# Antibody Fv design against a Flavobacterium DUF4412 domain-containing protein

Target, the DUF4412 domain-containing protein from Flavobacterium: MKSNLTFFMLLAALYTSAQDKTLSTASQFINRSSYVQINMDENEKATFKSGLGETVSFYPSEIIDLKLNTTMLGLQVESTYITETQGMTTTTAKETAWVGVEEIDDLVIWFEKYVIPNLDVAAGKKKTVKYIFNCEELTLKFEVYDSRQVFSVILNNSFFPDKYFWTEAKVKDIPKVVSALRYLQGKRKL

Starting Fv, with heavy and light chains each numbered sequentially: VH: EVKLEESGGGLVQAGGSMKLSCVASGFTLSDYEINWVRQSPEKGLEWVAEIGYYGDEIATHYAESVKGRFSISRDDSRSTVYLQMNNLRAEDTGIYYCTRREEEEFPSPYYWGQGTSVTVSS VL: DIVLTQSPASLAVSPGQRATISCRPSESDIEVLSRFFNWFQQKPGQPPKLLIYAASNRASGVPARFTGSGSGTDFSLNIHPMEEDDIAMYFCQQSLMLPYTFGGGTKLEIK

A model of the two together, with the target as the first chain:
Amino acid sequence: MKSNLTFFMLLAALYTSAQDKTLSTASQFINRSSYVQINMDENEKATFKSGLGETVSFYPSEIIDLKLNTTMLGLQVESTYITETQGMTTTTAKETAWVGVEEIDDLVIWFEKYVIPNLDVAAGKKKTVKYIFNCEELTLKFEVYDSRQVFSVILNNSFFPDKYFWTEAKVKDIPKVVSALRYLQGKRKL
Amino acid sequence: EVKLEESGGGLVQAGGSMKLSCVASGFTLSDYEINWVRQSPEKGLEWVAEIGYYGDEIATHYAESVKGRFSISRDDSRSTVYLQMNNLRAEDTGIYYCTRREEEEFPSPYYWGQGTSVTVSS
Amino acid sequence: DIVLTQSPASLAVSPGQRATISCRPSESDIEVLSRFFNWFQQKPGQPPKLLIYAASNRASGVPARFTGSGSGTDFSLNIHPMEEDDIAMYFCQQSLMLPYTFGGGTKLEIK
């Protein structure tokens, strides 16, 4: 069906990453390694699922250069989108981006200082504000429109530029992303 | 099944007061934002007020045209939302609907009650 | 306030043909507005009924002949093929920013 397109986009992303100067250290490590092993931590991941069945998952991950036996940590972010609907049949695409260890300290601060305090905004307040965090490979937005809170995860080099994961109902699960980031911070210090 | 049933409308003199009720069933009232929307031939559909939760706190909001005159409240034990309307004016005349706002997580219907008629005589 | 300018105010369409209703928000630079943009159908003596949510998603039980589209500056509701059961008032609505607002309505009739 569309598996060849998804596979081609993954190969194209790897190829263009060798030519792209704005990559996380995790992606740079993958690109300069001859062959790699990626250990994605299913126990420490954070996953969001929308009512339409779209998902984004944040995997604390360990990347091993198997030739040199060296290791790089990162957070793998994997989004699954619905790209086409014909009647009751849907077509999905899966895209991946990496948050590097150089980005996680500021990202934890952004979540803990600016996002999480807004999850329980006091009654009667009218507030319109955007909080944006720019990673090398993705953009996170937390937006408050009076009584609504919207969390968005945008992959910067997506083949589907109008498609990104967002949620209103699951913003209460944002602390799970912080837990995944804190787990990576702990592993980095070992 | 989600249902919203309004009551308490009728005829009232300008300057008078009236209290509308919205009885909710089929869902836990405290999990959702509830709105009042009114409809008249002159102004069409007009949002009036909202009540919901942020954490443990009650949040209320009002249209500028009713602020200071209307008060929205709820009794979760009776699954009922109220709209207290004071100092009523002719332009408050209309059909008042109780609604539950939609949410994106699962395609949540935007539910409307049948409405209750309010007529403010000059 | 986000003002929704709905057009036309009235539309007469022959059965089997296409009816198109447009709605233009006064603020077009709000990226997420489409996620909270809805269409309602209202028949005489009844409350409004949700047809389309998040700009393009049909509510449960809504026939495939109803389609919503648009993002940013213009939103539209298309009905094709037009049927007699579709005679009603139609309203667009945004539920993102207070005050929540509705379009002025479109009366759809059989020609």

All complex structures here are predictions, and every effect on binding is computed from them rather than measured.

Design 1. Light M97T, in CDR-L3, is inferior to the starting Fv by the score. Methionine lies against the ring of target Y145, whereas the threonine variant cannot be placed on the target with confidence. A short, branched side chain may lack the reach to cover that ring, but the uncertain model leaves this unsettled. The starting Fv remains the incumbent.

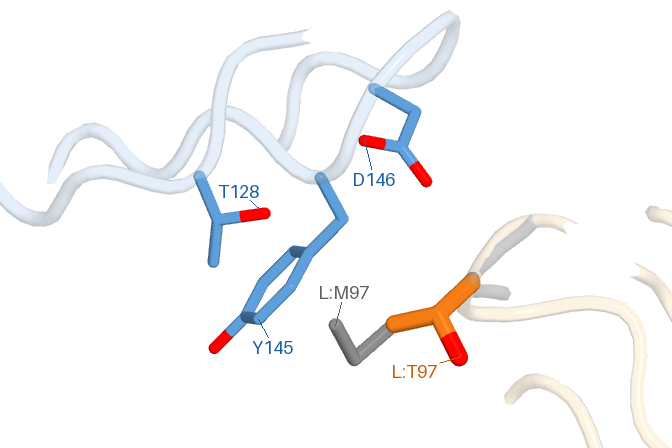
Light M97T overlaid on the earlier pose near target T128, Y145 and D146, with the old side chain gray, the new one orange and target residues blue. In every panel, a dashed line is a polar contact in that particular model; the description keeps to bonds found in a majority of the models.

Design 2. Heavy Y54K, in CDR-H2, is expected to help. The tyrosine rests against target V121 and S147, while the lysine finds no lasting partner. The gains appear in CDR-H3, where heavy E105 now contacts target T167 and hydrogen bonds to it and to the backbone of target E168. The benefit seems indirect, perhaps because removing the ring lets the Fv settle differently. This design becomes the incumbent.

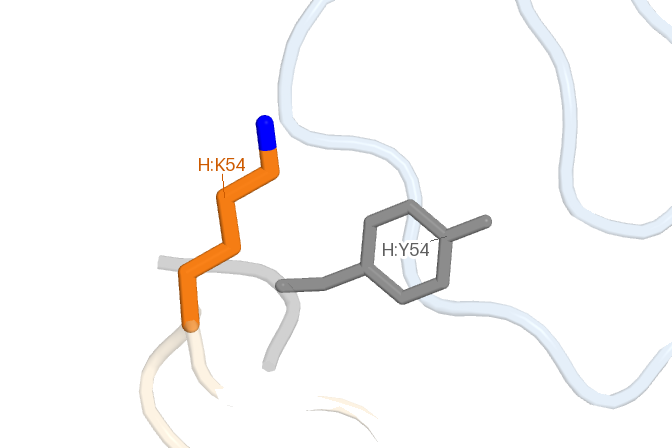
Heavy Y54K, with the previous binder overlaid on the new pose and no target residue near enough to draw.

Design 3. The score places heavy E105T, in CDR-H3, below the incumbent. Glutamate lies along target S50, T167 and A169 and makes the two hydrogen bonds just described. Threonine only grazes target G51, and light L96 loses contact with target R148. In this pose, the position appears to need glutamate's length and hydrogen-bond acceptors. E105 stays.

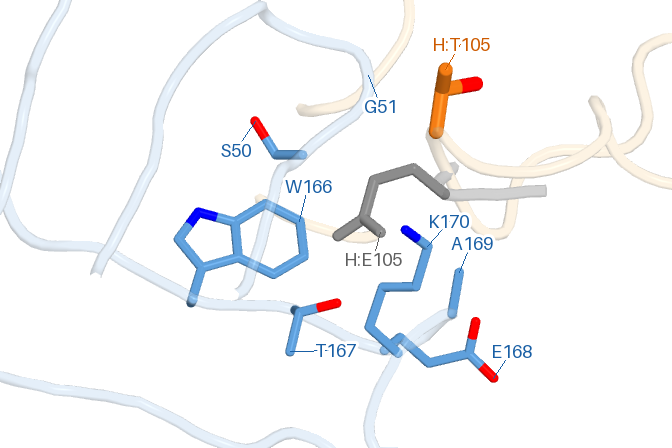
Heavy E105T with target S50, G51 and W166 through K170.

Design 4. Light N57T, in CDR-L2, leaves the score essentially unchanged. Asparagine only brushes target L52, and threonine has no consistent contact, so there is little to lose. New hydrogen bonds from heavy E105 to the target G51 backbone and from light R35 to target S152 bring no net advantage. The incumbent stands.

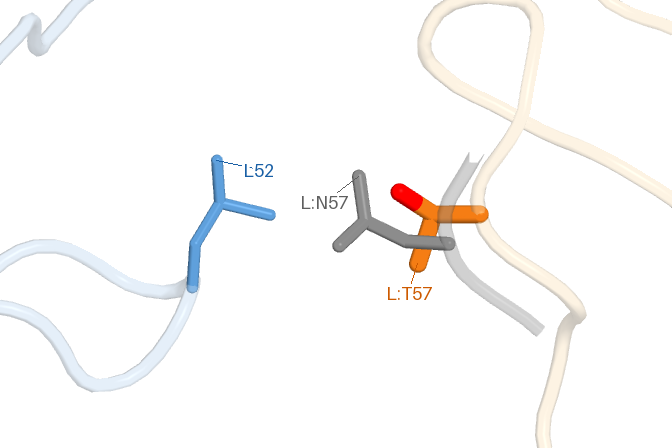
Light N57T beside target L52.

Design 5. Light F36L, in CDR-L1, is expected to hurt. Phenylalanine sits among target R148, V150, W166 and E168, and leucine reaches only W166. Heavy F106 also leaves target L52 and light L96 leaves target R148, although heavy A59 picks up target A123. Being hydrophobic is apparently not enough here, since the site seems to need a broad, flat ring. F36 is retained.

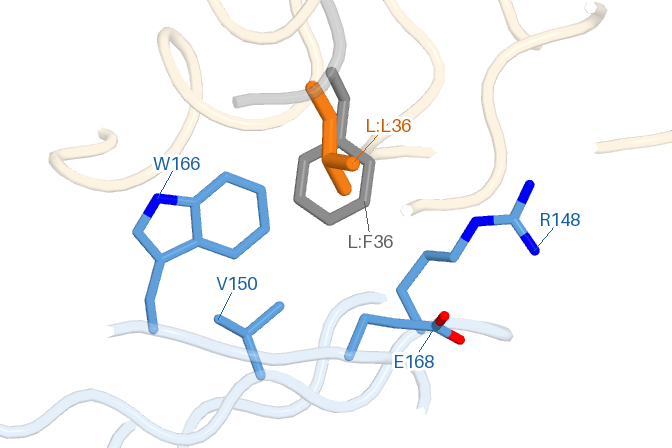
Light F36L among target R148, V150, W166 and E168.

Design 6. With light I30F, in CDR-L1, the score is about level with the incumbent's. Both side chains lie against target Y145, which suggests that either an aliphatic or an aromatic group can cover it. Light R35 gains a hydrogen bond to target S152 and heavy R101 moves away from the like charge of target R148, neither with a clear payoff. The substitution is not carried forward.

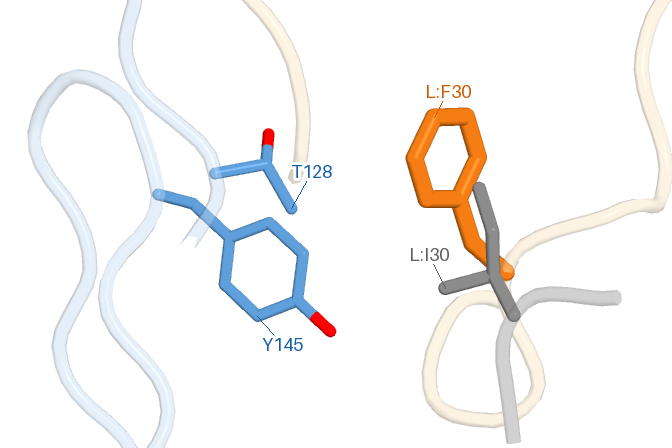
Light I30F near target T128 and Y145.

Design 7. Light S95R, in CDR-L3, is far superior by the score. Arginine keeps the backbone hydrogen bond that serine makes to target R148 and adds a salt bridge to target E168, which plausibly outweighs the cost of placing a positive charge near R148. The pose shifts. Heavy E50 now hydrogen bonds to target S147, and heavy E103 pairs backbone to backbone with target G51, though it also nears the like charge of target E168. Heavy R101 withdraws from target R148, and heavy E105 lets go of target T167. The gain may owe as much to this rearrangement as to the salt bridge. The incumbent now carries heavy Y54K and light S95R.

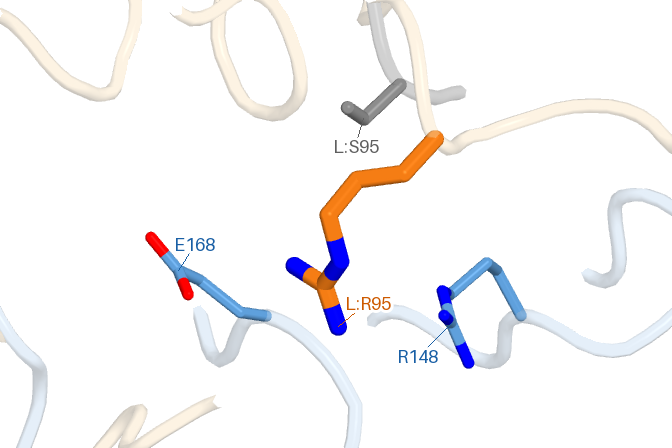
Light S95R with target R148 and E168.

Design 8. Light Y53W, a framework substitution, is expected to hurt considerably. Tyrosine lies against target G51 and hydrogen bonds to its backbone. Tryptophan, bulkier and without the hydroxyl, contacts target L52 instead. Heavy E104 replaces heavy E103 as the backbone partner of target G51, and heavy R101 returns to the vicinity of target R148. The tyrosine probably helps hold the target's G51 loop in register with CDR-H3, and it stays.

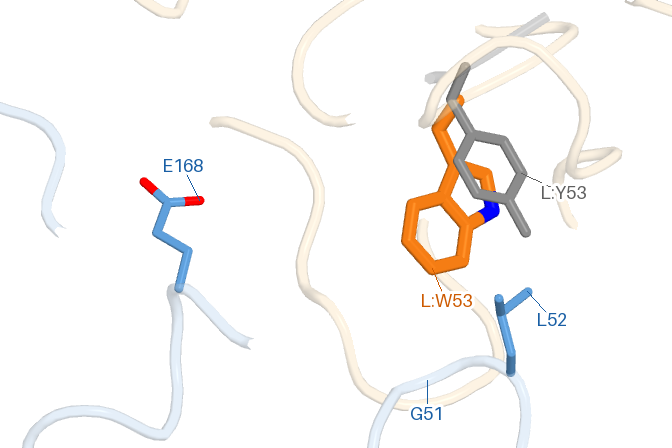
Light Y53W near target G51, L52 and E168.

Design 9. Light N57R falls well below the incumbent by the score. Like asparagine in this pose, arginine contacts target L52, and it adds a salt bridge to target E54. Meanwhile heavy F106 loses target I82, and heavy E103 moves away from target E168. These contacts do not readily explain so large a drop. Since threonine is tolerated in the earlier pose, the long, charged side chain may be disturbing its neighbors. N57 is kept.

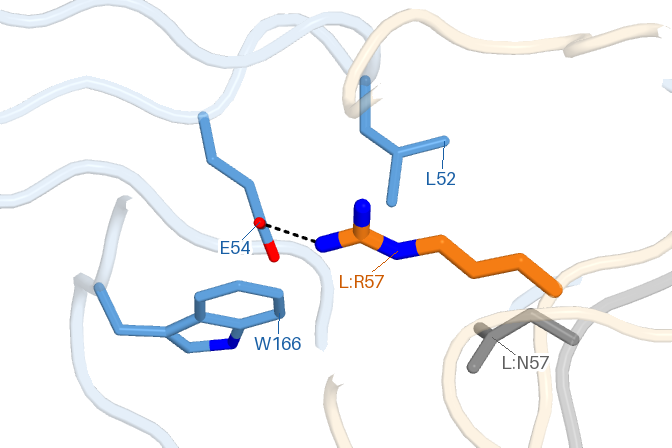
Light N57R near target L52, E54 and W166.

Design 10. A large loss in binding is expected from heavy E102W, in CDR-H3. The glutamate, salt-bridged to target R148 in the starting Fv, has no stable target contact in the incumbent. Tryptophan reaches target A169, but heavy F106 loses target G53, heavy S108 loses target G51, and heavy R101 again approaches target R148. The bulk or the lost negative charge may unsettle the loop, so a residue without contacts is not necessarily free to change. The incumbent is unchanged.

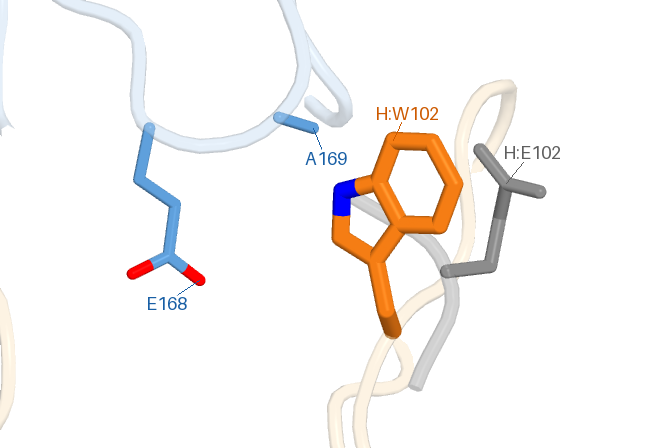
Heavy E102W beside target E168 and A169.

Design 11. Light Y100G, in CDR-L3, is markedly inferior by the score. Tyrosine hydrogen bonds to target S147 and R148, and glycine holds on to neither. The pose shifts, breaking the bonds from heavy E50 to target S147 and from heavy E103 to target G51. The tyrosine likely anchors the target's S147–R148 segment, and glycine may also loosen CDR-L3. Y100 remains.

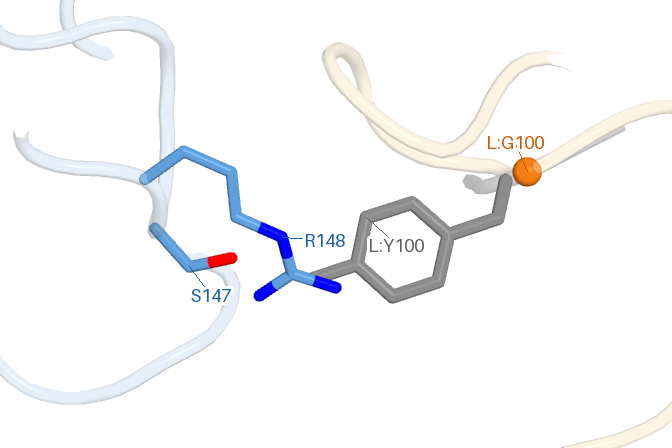
Light Y100G with target S147 and R148.

Design 12. Light F36Y is expected to hurt substantially. The ring still contacts target R148 and E168 and gains a hydrogen bond to E168, but it leaves target V150. The pose moves, heavy E33 and E50 both lose their salt bridges to target R148, and E50 also loses its bond to target S147. Taken with the leucine result, this suggests a site fitted closely to phenylalanine, where one added hydroxyl can displace more valuable interactions. F36 is again retained.

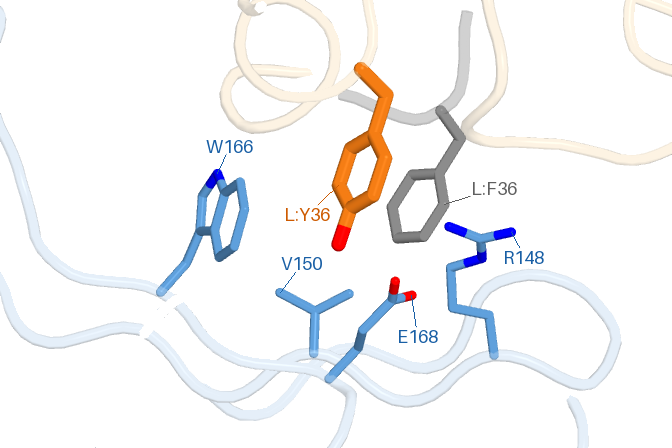
Light F36Y among target R148, V150, W166 and E168.

Design 13. By the score, heavy E103D, in CDR-H3, is much inferior to the incumbent. Glutamate lies against target E168 and A169, despite the like charge of E168, and its backbone pairs with target G51. Aspartate makes no persistent contact. Heavy E104 takes over the G51 pairing, and heavy F106 comes away from target G51, L52 and I82. With the charge conserved, the shorter side chain seems to shift the loop's register. E103 stays.

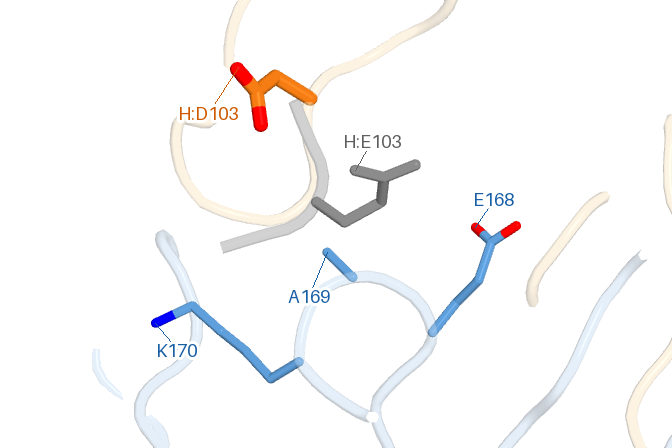
Heavy E103D near target E168, A169 and K170.

Design 14. Light R35K, in CDR-L1, is expected to weaken binding sharply. Both residues lie against target Y164 and W166, but only arginine hydrogen bonds to target S152 and Y164. Heavy E50 also loses target S147, and heavy S108 loses target G51. Positive charge alone appears insufficient, as lysine lacks the flat guanidinium group and its several donor sites. The incumbent holds.

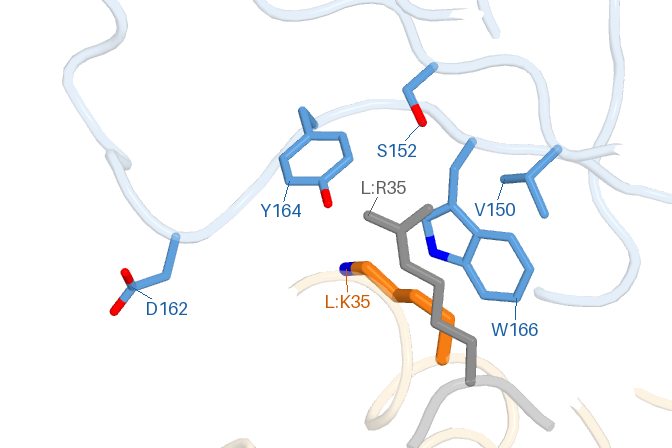
Light R35K with target V150, S152, D162, Y164 and W166.

Design 15. Light R95Q proves far inferior by the score. Glutamine preserves the backbone hydrogen bond to target R148 and removes the like-charge pairing with it, but gives up the salt bridge to target E168. Heavy E50 loses target S147 and R148, and heavy E103 loses its backbone pairing with target G51. Neither serine nor glutamine matches arginine, which suggests that a positive charge reaching target E168 supports the whole pose. R95 is kept.

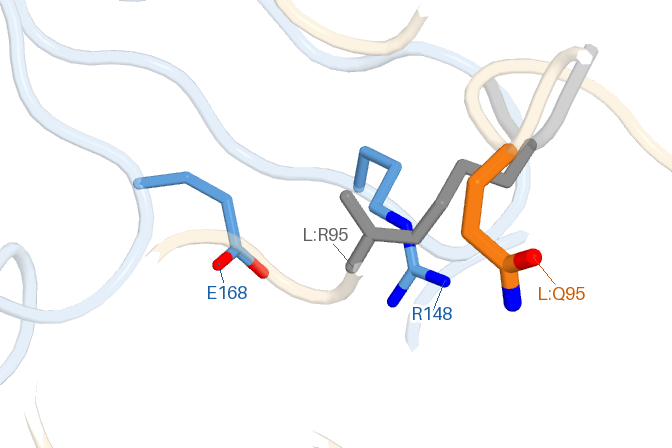
Light R95Q with target R148 and E168.

The best Fv overall is design 7, carrying heavy Y54K and light S95R. It is far superior to the start by the score, and its interface is predicted with confidence.

Final sequence: VH: EVKLEESGGGLVQAGGSMKLSCVASGFTLSDYEINWVRQSPEKGLEWVAEIGYKGDEIATHYAESVKGRFSISRDDSRSTVYLQMNNLRAEDTGIYYCTRREEEEFPSPYYWGQGTSVTVSS VL: DIVLTQSPASLAVSPGQRATISCRPSESDIEVLSRFFNWFQQKPGQPPKLLIYAASNRASGVPARFTGSGSGTDFSLNIHPMEEDDIAMYFCQQRLMLPYTFGGGTKLEIK

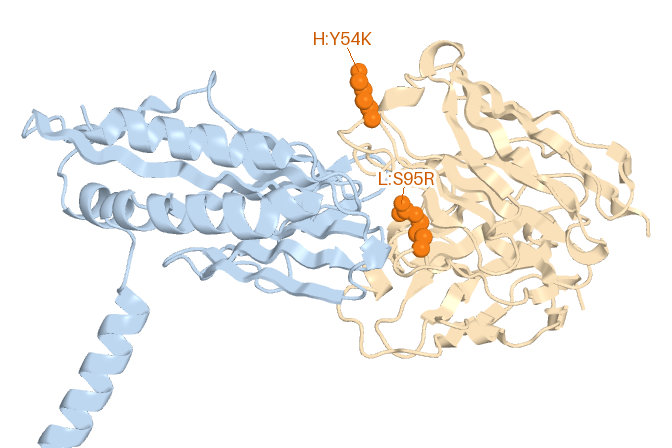
The whole final complex, with the target pale blue, the binder pale orange and the side chains that differ from the start as orange spheres.

For this target, the predictions favor a binder organized around target R148 and E168. Light 95 needs a long, positive side chain to pair with E168, while the acidic heavy E33 and E50 meet R148. Light 36 favors phenylalanine against both target residues and V150, and light 100 favors a tyrosine bonding to target S147 and R148. Nearby, arginine at light 35 engages target S152, Y164 and W166. Target Y145 takes hydrophobic cover from light I30, V32, L96 and M97, with phenylalanine tolerated at light 30. The target's G51 loop is held by light Y53 and heavy E103, F106 and S108. At heavy 54, lysine is preferred to tyrosine despite making no steady contact.

The predictions disfavor shortening light M97, heavy E103 or, at least in the earlier pose, heavy E105. They also disfavor extra bulk at light 53, light 57 or heavy 102. Many of the poorest variants bring heavy R101 back toward target R148, although separating the two is not sufficient for a gain. Conservative substitutions can be costly here, and a new hydrogen bond or salt bridge is expected to help only when the surrounding network survives.